# A nanobody against a Stentor Sm domain protein

Target, an Sm domain-containing protein from Stentor coeruleus: MEELQGQLESLTISKDPEVQWLHQSVLGKNLKLILNDTREIIGKLQCVDHLANIVLLNASELFPSLTITRTLGNIIVPIKGVNKILLQA

Starting nanobody: QVQLVESGGGPVEAGGSLRLSCAASGRTSDIRFFAWFRQAPGKEREFLSVLGWRFGIESIADSVKGRFTMSRDPAKITVYLQMNGLKPEDTAVYYCAALNSPHPPNYHNPEDFDDWGQGTQVTVSS

This is the structural model for those sequences.
């Protein structure tokens, strides 16, 4: 029962209205993640997968106090590890 | 059936800070999004920020980015707007809005939100 319930919850992540909002509002656009460990990452949203991971293309880590960026490429970040998601214009 | 009550507005000097609160009550279990808007005299309602309730995904309008931030307290079903570096042009009535729809909103459009608070006045003097 609990295993099936976990699978059902995983399968509904892609239909979550907040996830759909992210897909509809920013698909192919940049967003900024502020992680729980305070790292800042900007990248182009590809999707939120069924395991509640944010998939970013061409991502970079930002170091605002040093005015430096570090290229990360394509990355996968669990939503649980994200403190804030800021939609970029 | 959702009641939204804003608080925390008032007079403030330019450069100052205020923290607005919006407490939700009633049939709150279905709320999916909260937003802040403002309306200056003689102007249309302006979108400021929106927060997805489950995951905390935020969008903040460019006009206030860097000065305003949104946060939440899930235990109190309350959202906040922290406003820093206030300017006289920030003078307006600030409104909290909520959406309990299963579909995502057009967050620029006030018409997509189901419930609204009464508003709280913010007056920034120079």

The site combined a target helix, bearing Pro17, Glu18 and Trp21 and preceded by Asp16, with a strand running through Lys84 to Leu87. The nanobody's CDR2 spanned both, while CDR1 and CDR3 met the helix. Residues are numbered sequentially along each chain, without an antibody numbering scheme.

Every structure and binding change here was predicted by computer, and none was observed experimentally. Each step mutated the nanobody's running best, initially the starting sequence, and was compared with it.

## Gly52→Asp + Ile57→Trp + Tyr107→Val

The first step, Gly52→Asp + Ile57→Trp + Tyr107→Val, was predicted to destabilize the complex severely. No reliable binding geometry emerged. In CDR2, Gly52 had grazed the target's Glu18 and Trp21, and Ile57 had nestled between helix and strand. Aspartate might have repelled Glu18 and tryptophan overfilled the groove, while valine in CDR3 offered Trp21 less surface than tyrosine had.

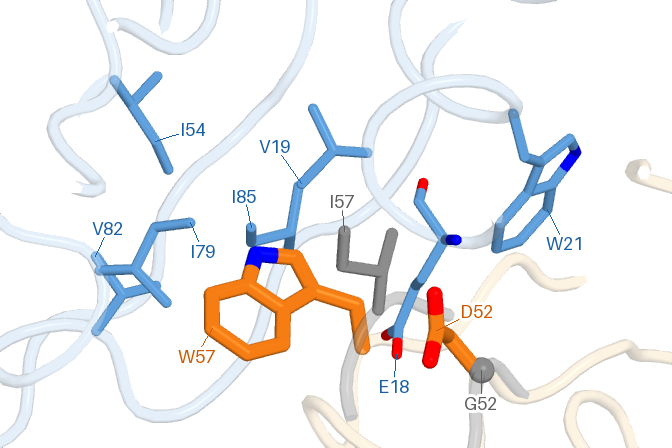
Ile57→Trp and Gly52→Asp, laid onto the earlier pose near target Glu18, Trp21 and Ile85, with old side chains gray, new ones orange and target residues blue. Each close-up shows one of several predicted models, with close polar atoms joined by dashes; the text follows the consensus of the predictions, so the two can differ.

## Trp53→Tyr + Pro105→Thr + Tyr107→Phe

With Trp53→Tyr + Pro105→Thr + Tyr107→Phe, affinity was expected to stay about level, so the starting design remained. Phe107 leaned on the target's Trp21 as tyrosine had, suggesting the hydroxyl was dispensable. Position 53 still only brushed Glu18, and Thr105 lost proline's faint touch on Trp21. Elsewhere in CDR3, Pro102 gained contact with the target's Pro17 as Pro104 left Gln20 and Trp21.

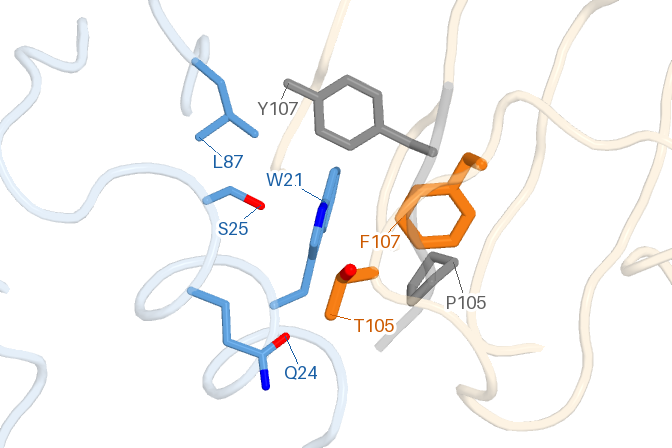
Tyr107→Phe and Pro105→Thr near target Trp21, Gln24 and Ser25.

## Phe33→Met + Val50→Leu + Gly52→Asp

Phe33→Met + Val50→Leu + Gly52→Asp was expected to hurt badly, and the nanobody could not be placed reliably. Phe33, in CDR1, had covered the target's Pro17, Glu18 and Trp21, while Val50 also touched Trp21. Losing the flat ring, enlarging position 50 or again setting an acid beside Glu18 could each have been responsible.

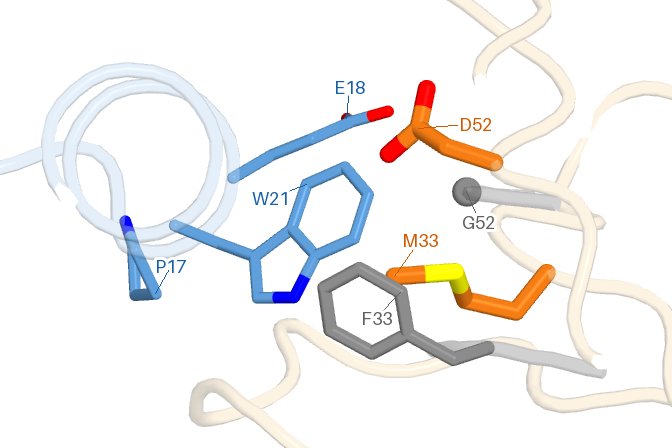
Phe33→Met and Gly52→Asp beside target Pro17, Glu18 and Trp21.

## Gly52→Tyr + Gly56→Asp

The pair Gly52→Tyr + Gly56→Asp was predicted to diminish binding sharply, leaving the docking uncertain. Both glycines had lain by the target's Glu18, with Gly56 hydrogen-bonding to it through the backbone. A bulky ring or another negative charge may have been hard to accommodate there.

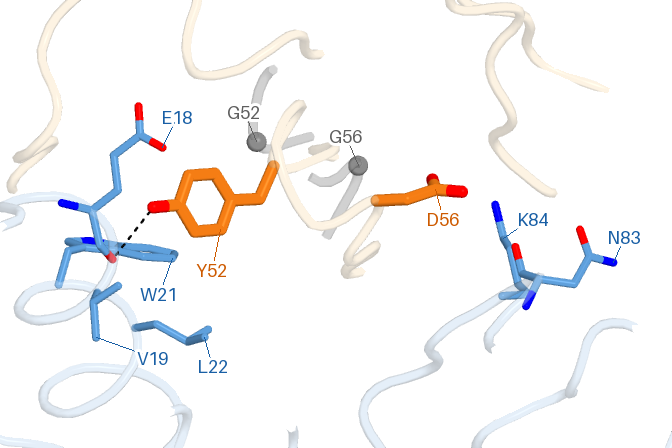
Gly52→Tyr and Gly56→Asp among target Glu18, Trp21, Asn83 and Lys84.

## Gly52→Arg + Ile57→Leu

Gly52→Arg + Ile57→Leu was expected to reduce affinity greatly. Arginine could in principle have paired with the target's Glu18, yet no convincing complex formed. Perhaps it was too long, or leucine's different branching fitted poorly where Ile57 had met Trp21, Leu22 and Ile85.

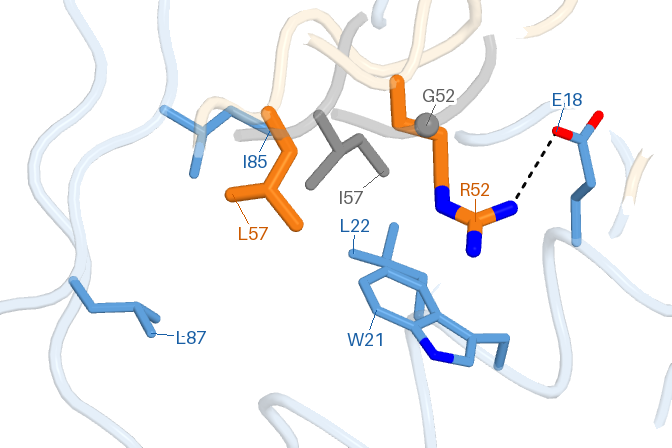
Ile57→Leu and Gly52→Arg near target Glu18, Trp21, Leu22 and Ile85.

## Gly52→Leu + Ile57→Val + Pro102→Ala

Predicted binding hardly changed with Gly52→Leu + Ile57→Val + Pro102→Ala, and the starting design stayed. Leu52 rested against the target's Glu18, Trp21 and Leu22, so this position could hold a side chain, though the nanobody shifted. Val57 kept the hydrophobic contacts but left Glu18, and Ala102 remained peripheral. The binder's Arg32 gained a salt bridge to Glu18 as Arg54 lost its own to Asp16, so gains and losses may have cancelled.

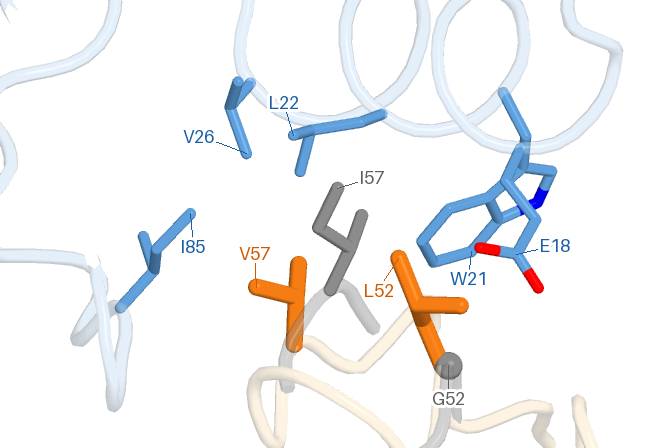
Ile57→Val and Gly52→Leu near target Glu18, Trp21 and Leu22, with the old binder laid onto the new pose.

## Gly56→Asn + Ile57→Val

Gly56→Asn + Ile57→Val was predicted to boost binding substantially, and this design became the running best. Where Gly56 had bonded to the target's Glu18, Asn56 engaged the strand: it hydrogen-bonded to the Asn83 backbone, lay against Lys84 and paired backbone to backbone with Ile85. Val57 kept isoleucine's side-chain partners and added Leu87. Its backbone bond to Glu18 disappeared, but the binder's Trp53 gained one.

Asparagine can adopt turn conformations otherwise favored by glycine, and valine suits strands, so together they plausibly extended the pairing between the proteins. Neither mutation was tested alone.

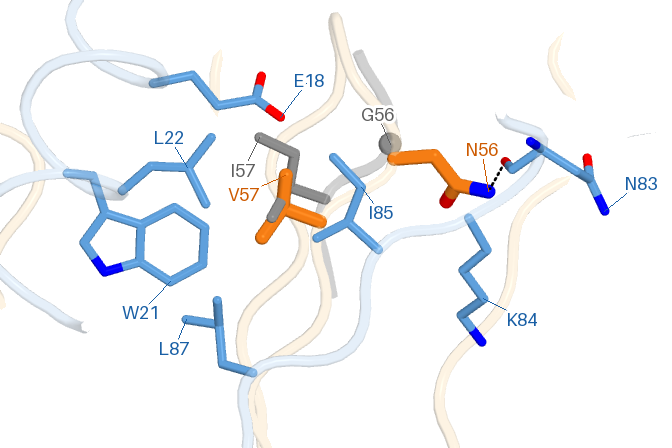
Ile57→Val and Gly56→Asn with target Trp21, Asn83, Lys84, Ile85 and Leu87.

## Phe33→Leu + Glu58→Trp

On this new background, Phe33→Leu + Glu58→Trp was expected to hurt severely, with no dependable arrangement found. Glu58 had paired its backbone with the target's Ile85 and Leu87 and formed a salt bridge with Lys84. Tryptophan removed that charge, while leucine removed the aromatic face against Pro17 and Trp21. Either loss could have mattered.

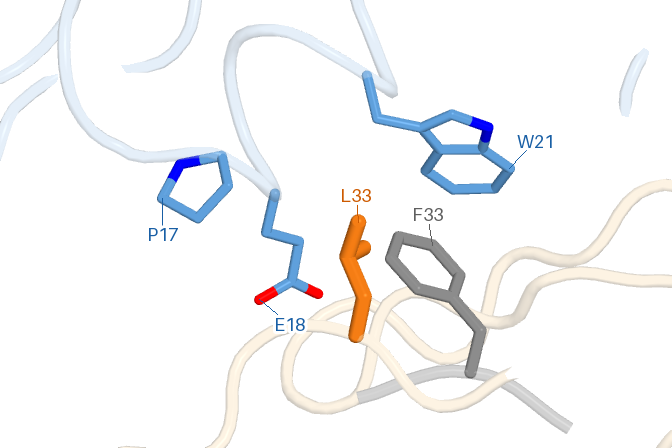
Phe33→Leu beside target Pro17, Glu18 and Trp21.

## Gly52→Thr + Arg54→Met + Ser59→Gly

Gly52→Thr + Arg54→Met + Ser59→Gly was expected to enhance affinity, and all three mutations were carried forward in the running best. Thr52 hydrogen-bonded to the target's Glu18 and sat against Trp21, both of which glycine had only skimmed. Met54 gave up the Asp16 salt bridge but kept the backbone bond to Glu18 and lay along that residue. The binder's Arg32 also gained a salt bridge to Glu18.

Meanwhile Gly59 largely withdrew from Trp21 and Leu87, and Val57 left Leu22. A closer fit around Glu18 may have outweighed these losses.

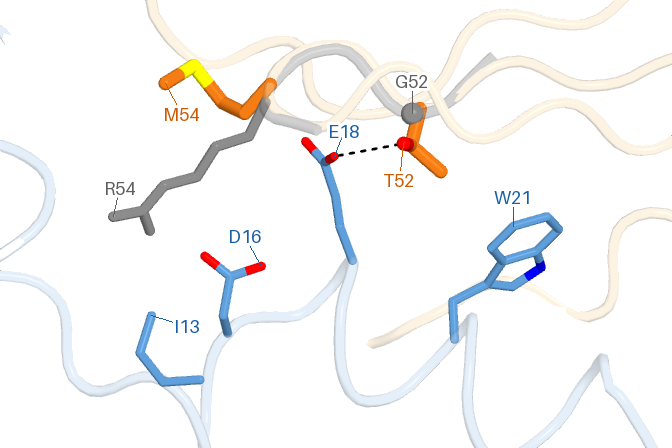
Arg54→Met and Gly52→Thr near target Asp16, Glu18 and Trp21.

## Arg32→Tyr + Pro102→Ala + Tyr107→Leu

The combination Arg32→Tyr + Pro102→Ala + Tyr107→Leu was predicted to diminish binding and was dropped. Arg32 had formed salt bridges with the target's Asp16 and Glu18, whereas Tyr32 kept only the Pro17 contact. Ala102 also met Pro17, and Leu107 still reached Trp21. Losing the positive charge at this acidic patch seemed the likeliest cause.

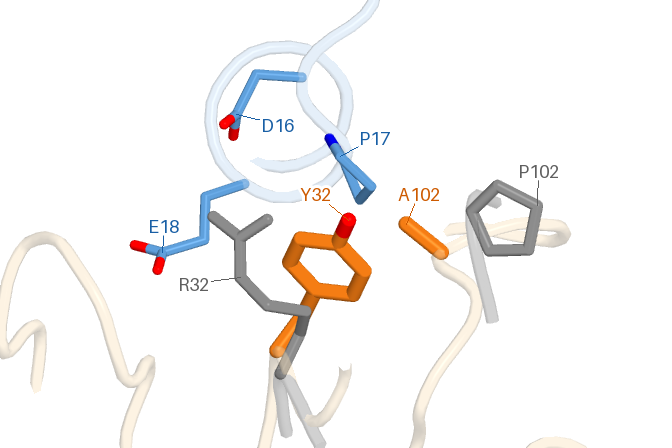
Arg32→Tyr and Pro102→Ala by target Asp16, Pro17 and Glu18.

## Phe33→Asp + Val57→Asn + Tyr107→Leu

A steep loss of affinity was expected from Phe33→Asp + Val57→Asn + Tyr107→Leu, which yielded no trustworthy complex. All three original residues had touched the target's Trp21. Leu107 had preserved that contact in the previous step, so suspicion fell on the acid near Glu18 and the polar amide facing Ile85 and Leu87.

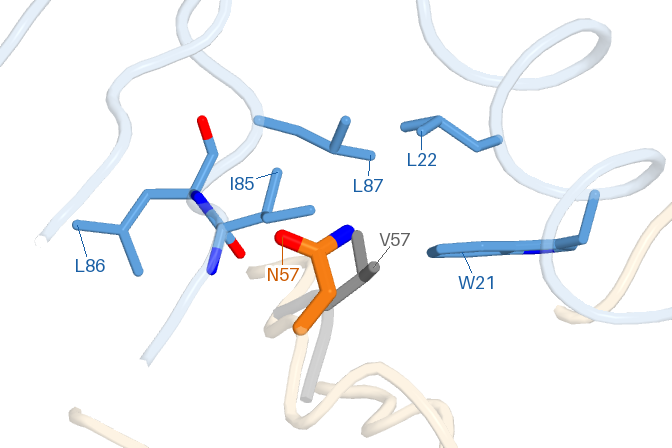
Val57→Asn, laid onto the earlier pose, near target Trp21, Ile85 and Leu87.

## Phe55→Tyr + Gly59→Pro + Pro102→Thr

Phe55→Tyr + Gly59→Pro + Pro102→Thr was predicted to destabilize the complex markedly. Tyr55 kept phenylalanine's contacts, including the target's Val19 and Ile79, and added a hydrogen bond to Asp16, while Thr102 stayed marginal. However, Pro59 lost touch with the target, neighboring Glu58 lost its backbone pairing with Leu87, and the binder's Pro105 left Trp21. Proline, rigid and lacking an amide hydrogen, may have disrupted the paired strand.

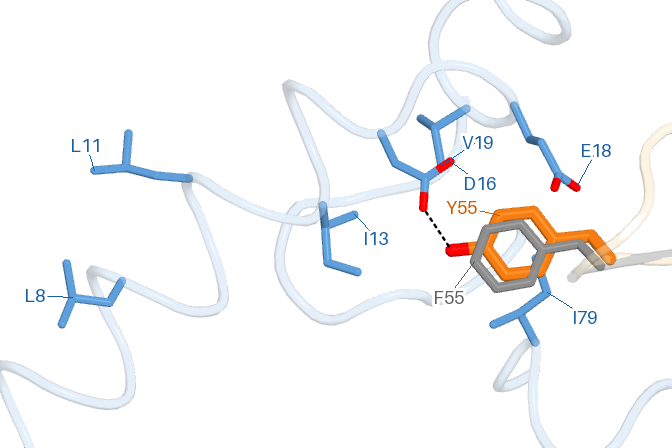
Phe55→Tyr among target Asp16, Glu18, Val19 and Ile79.

## Thr52→Ala + Pro104→Gly

Thr52→Ala + Pro104→Gly was expected neither to help nor to hurt appreciably, and the running best stood. Ala52 still touched the target's Glu18 and Trp21 but made no hydrogen bond. Gly104 gave up proline's contacts with Gln20, Trp21 and Gln24. Apparently neither the threonine hydroxyl nor this CDR3 contact was essential.

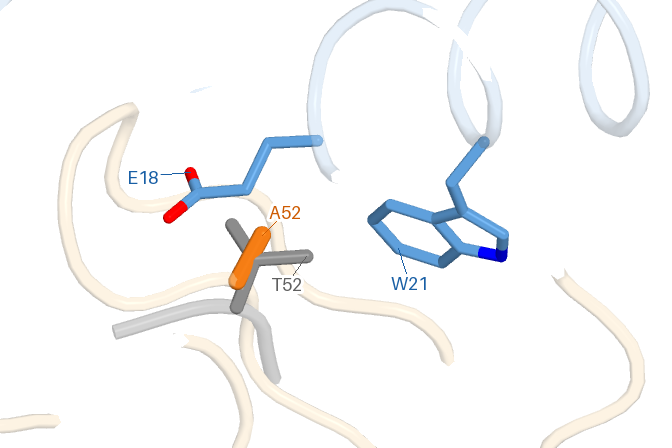
Thr52→Ala beside target Glu18 and Trp21.

## Phe55→Pro + Pro102→Asp

Predicted binding fell drastically with Phe55→Pro + Pro102→Asp, and the nanobody found no settled position. Proline could replace neither the ring reaching the target's Val19 and Ile79 nor the amide hydrogen available to Glu18. Position 102 had accepted alanine earlier, but aspartate brought a negative charge toward an already acidic region.

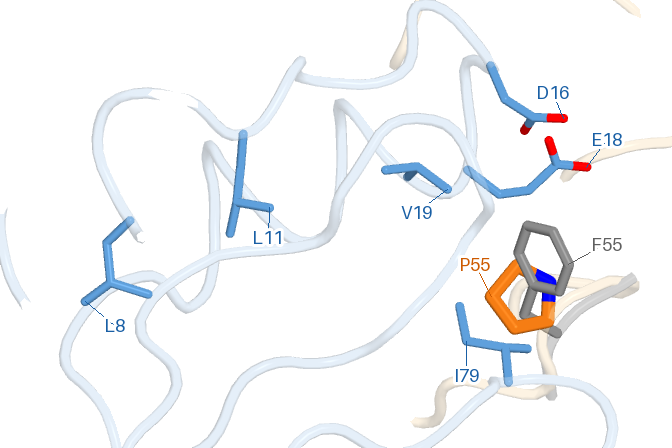
Phe55→Pro near target Glu18, Val19 and Ile79.

## Thr52→His + Glu58→Ser

Thr52→His + Glu58→Ser was expected to reduce affinity severely, leaving the binding mode unresolved. Histidine's ring may have been awkward beside the target's Glu18 and Trp21, where threonine, alanine and, with a shift, leucine had fitted. Serine could still have offered its backbone to the strand, but no salt bridge to Lys84 and little surface to Leu86.

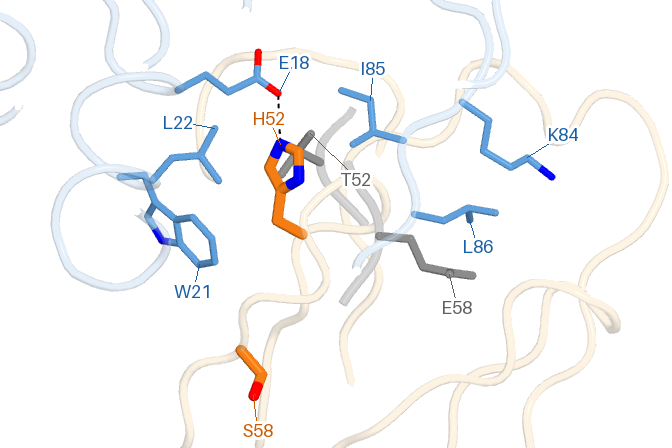
Thr52→His and Glu58→Ser near target Glu18, Trp21, Lys84 and Leu86.

## Phe33→Gln + Met54→Lys + Phe55→Ile

Phe33→Gln + Met54→Lys + Phe55→Ile was predicted to diminish binding greatly, with no credible docking. Lysine resembled the arginine originally at position 54, making it the least suspect change. More probably, the loss came from removing the rings that had lain against the target's Pro17 and Trp21 on one side and Val19 and Ile79 on the other.

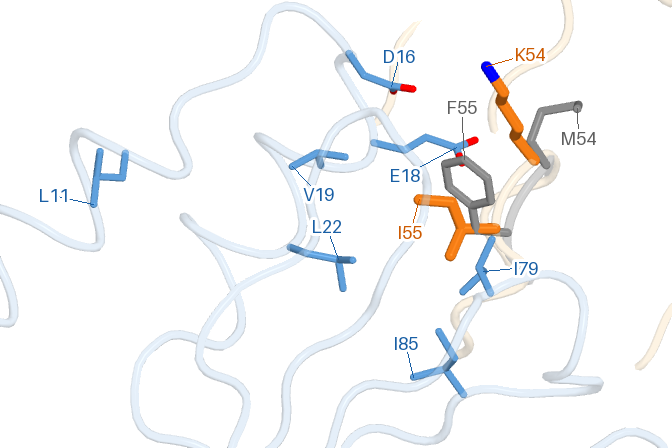
Phe55→Ile and Met54→Lys near target Asp16, Glu18, Val19 and Ile79.

## Arg32→His + Val50→Ile + Val57→Asp

Arg32→His + Val50→Ile + Val57→Asp was expected to hurt heavily, and the complex could not be modelled with confidence. Aspartate put a charge where valine had met the target's Trp21, Ile85 and Leu87, which was probably costly. Histidine was also a short, mostly neutral substitute for arginine at Asp16 and Glu18, and isoleucine added bulk beside Trp21.

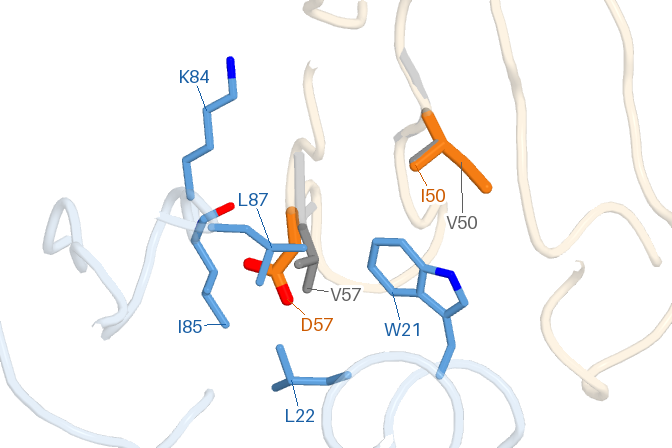
Val57→Asp and Val50→Ile, laid onto the earlier pose, near target Trp21, Ile85 and Leu87.

## Arg32→Asn + Phe33→Leu + Leu51→Asn

Arg32→Asn + Phe33→Leu + Leu51→Asn was predicted to destabilize the complex strongly. None of the new residues held a lasting contact, so CDR1 lost its grip on the target's Asp16, Pro17, Glu18 and Trp21. Leu51 had only grazed Lys84. The binder's Trp53 also lost its bond to Glu18, suggesting that the disturbance extended into CDR2.

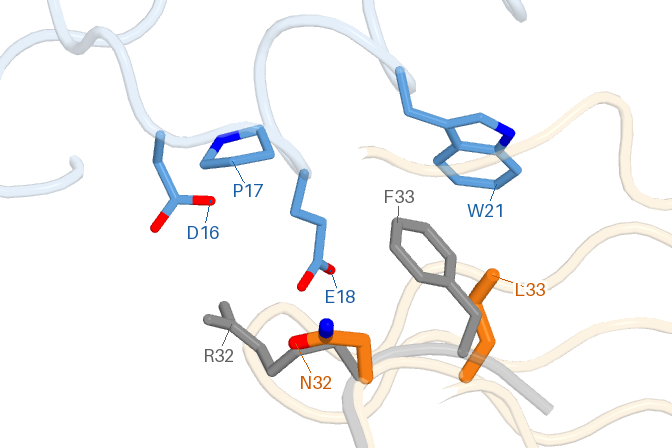
Arg32→Asn and Phe33→Leu by target Asp16, Pro17, Glu18 and Trp21.

## The final design and what the target wants

The overall best carried Gly52→Thr + Arg54→Met + Gly56→Asn + Ile57→Val + Ser59→Gly, all in CDR2. Together they were predicted to boost binding greatly over the start, with a confidently modelled interface.

Final nanobody: QVQLVESGGGPVEAGGSLRLSCAASGRTSDIRFFAWFRQAPGKEREFLSVLTWMFNVEGIADSVKGRFTMSRDPAKITVYLQMNGLKPEDTAVYYCAALNSPHPPNYHNPEDFDDWGQGTQVTVSS

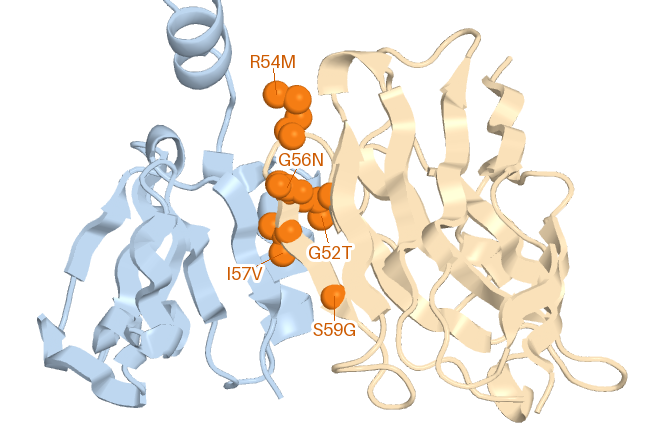
The final complex, with the target pale blue, the binder pale orange and the side chains that differ from the start as orange spheres.

The predictions favored a binder that held both helix and strand. At the helix, that meant a long, positive side chain at binder position 32 for the target's Asp16 and Glu18, and the backbone of positions 53 to 55 bonding to Glu18. They favored phenylalanine at 33, against Pro17 and Trp21, and at 55, against Val19 and Ile79. Position 52 suited a compact, uncharged residue such as threonine or alanine.

Along the strand, they favored the binder's Asn56 and Glu58 for backbone pairing, with the glutamate also meeting the target's Lys84. Between them belonged a small, branched hydrophobic residue, Val57, facing Trp21, Ile85 and Leu87. CDR3 appeared more forgiving.

The predictions argued against charged or aromatic residues at 52, polar or oversized ones at 57, proline at 55 or 59, and replacing Arg32, Phe33 or Glu58. Because every step combined mutations, these position-by-position preferences remained inferences.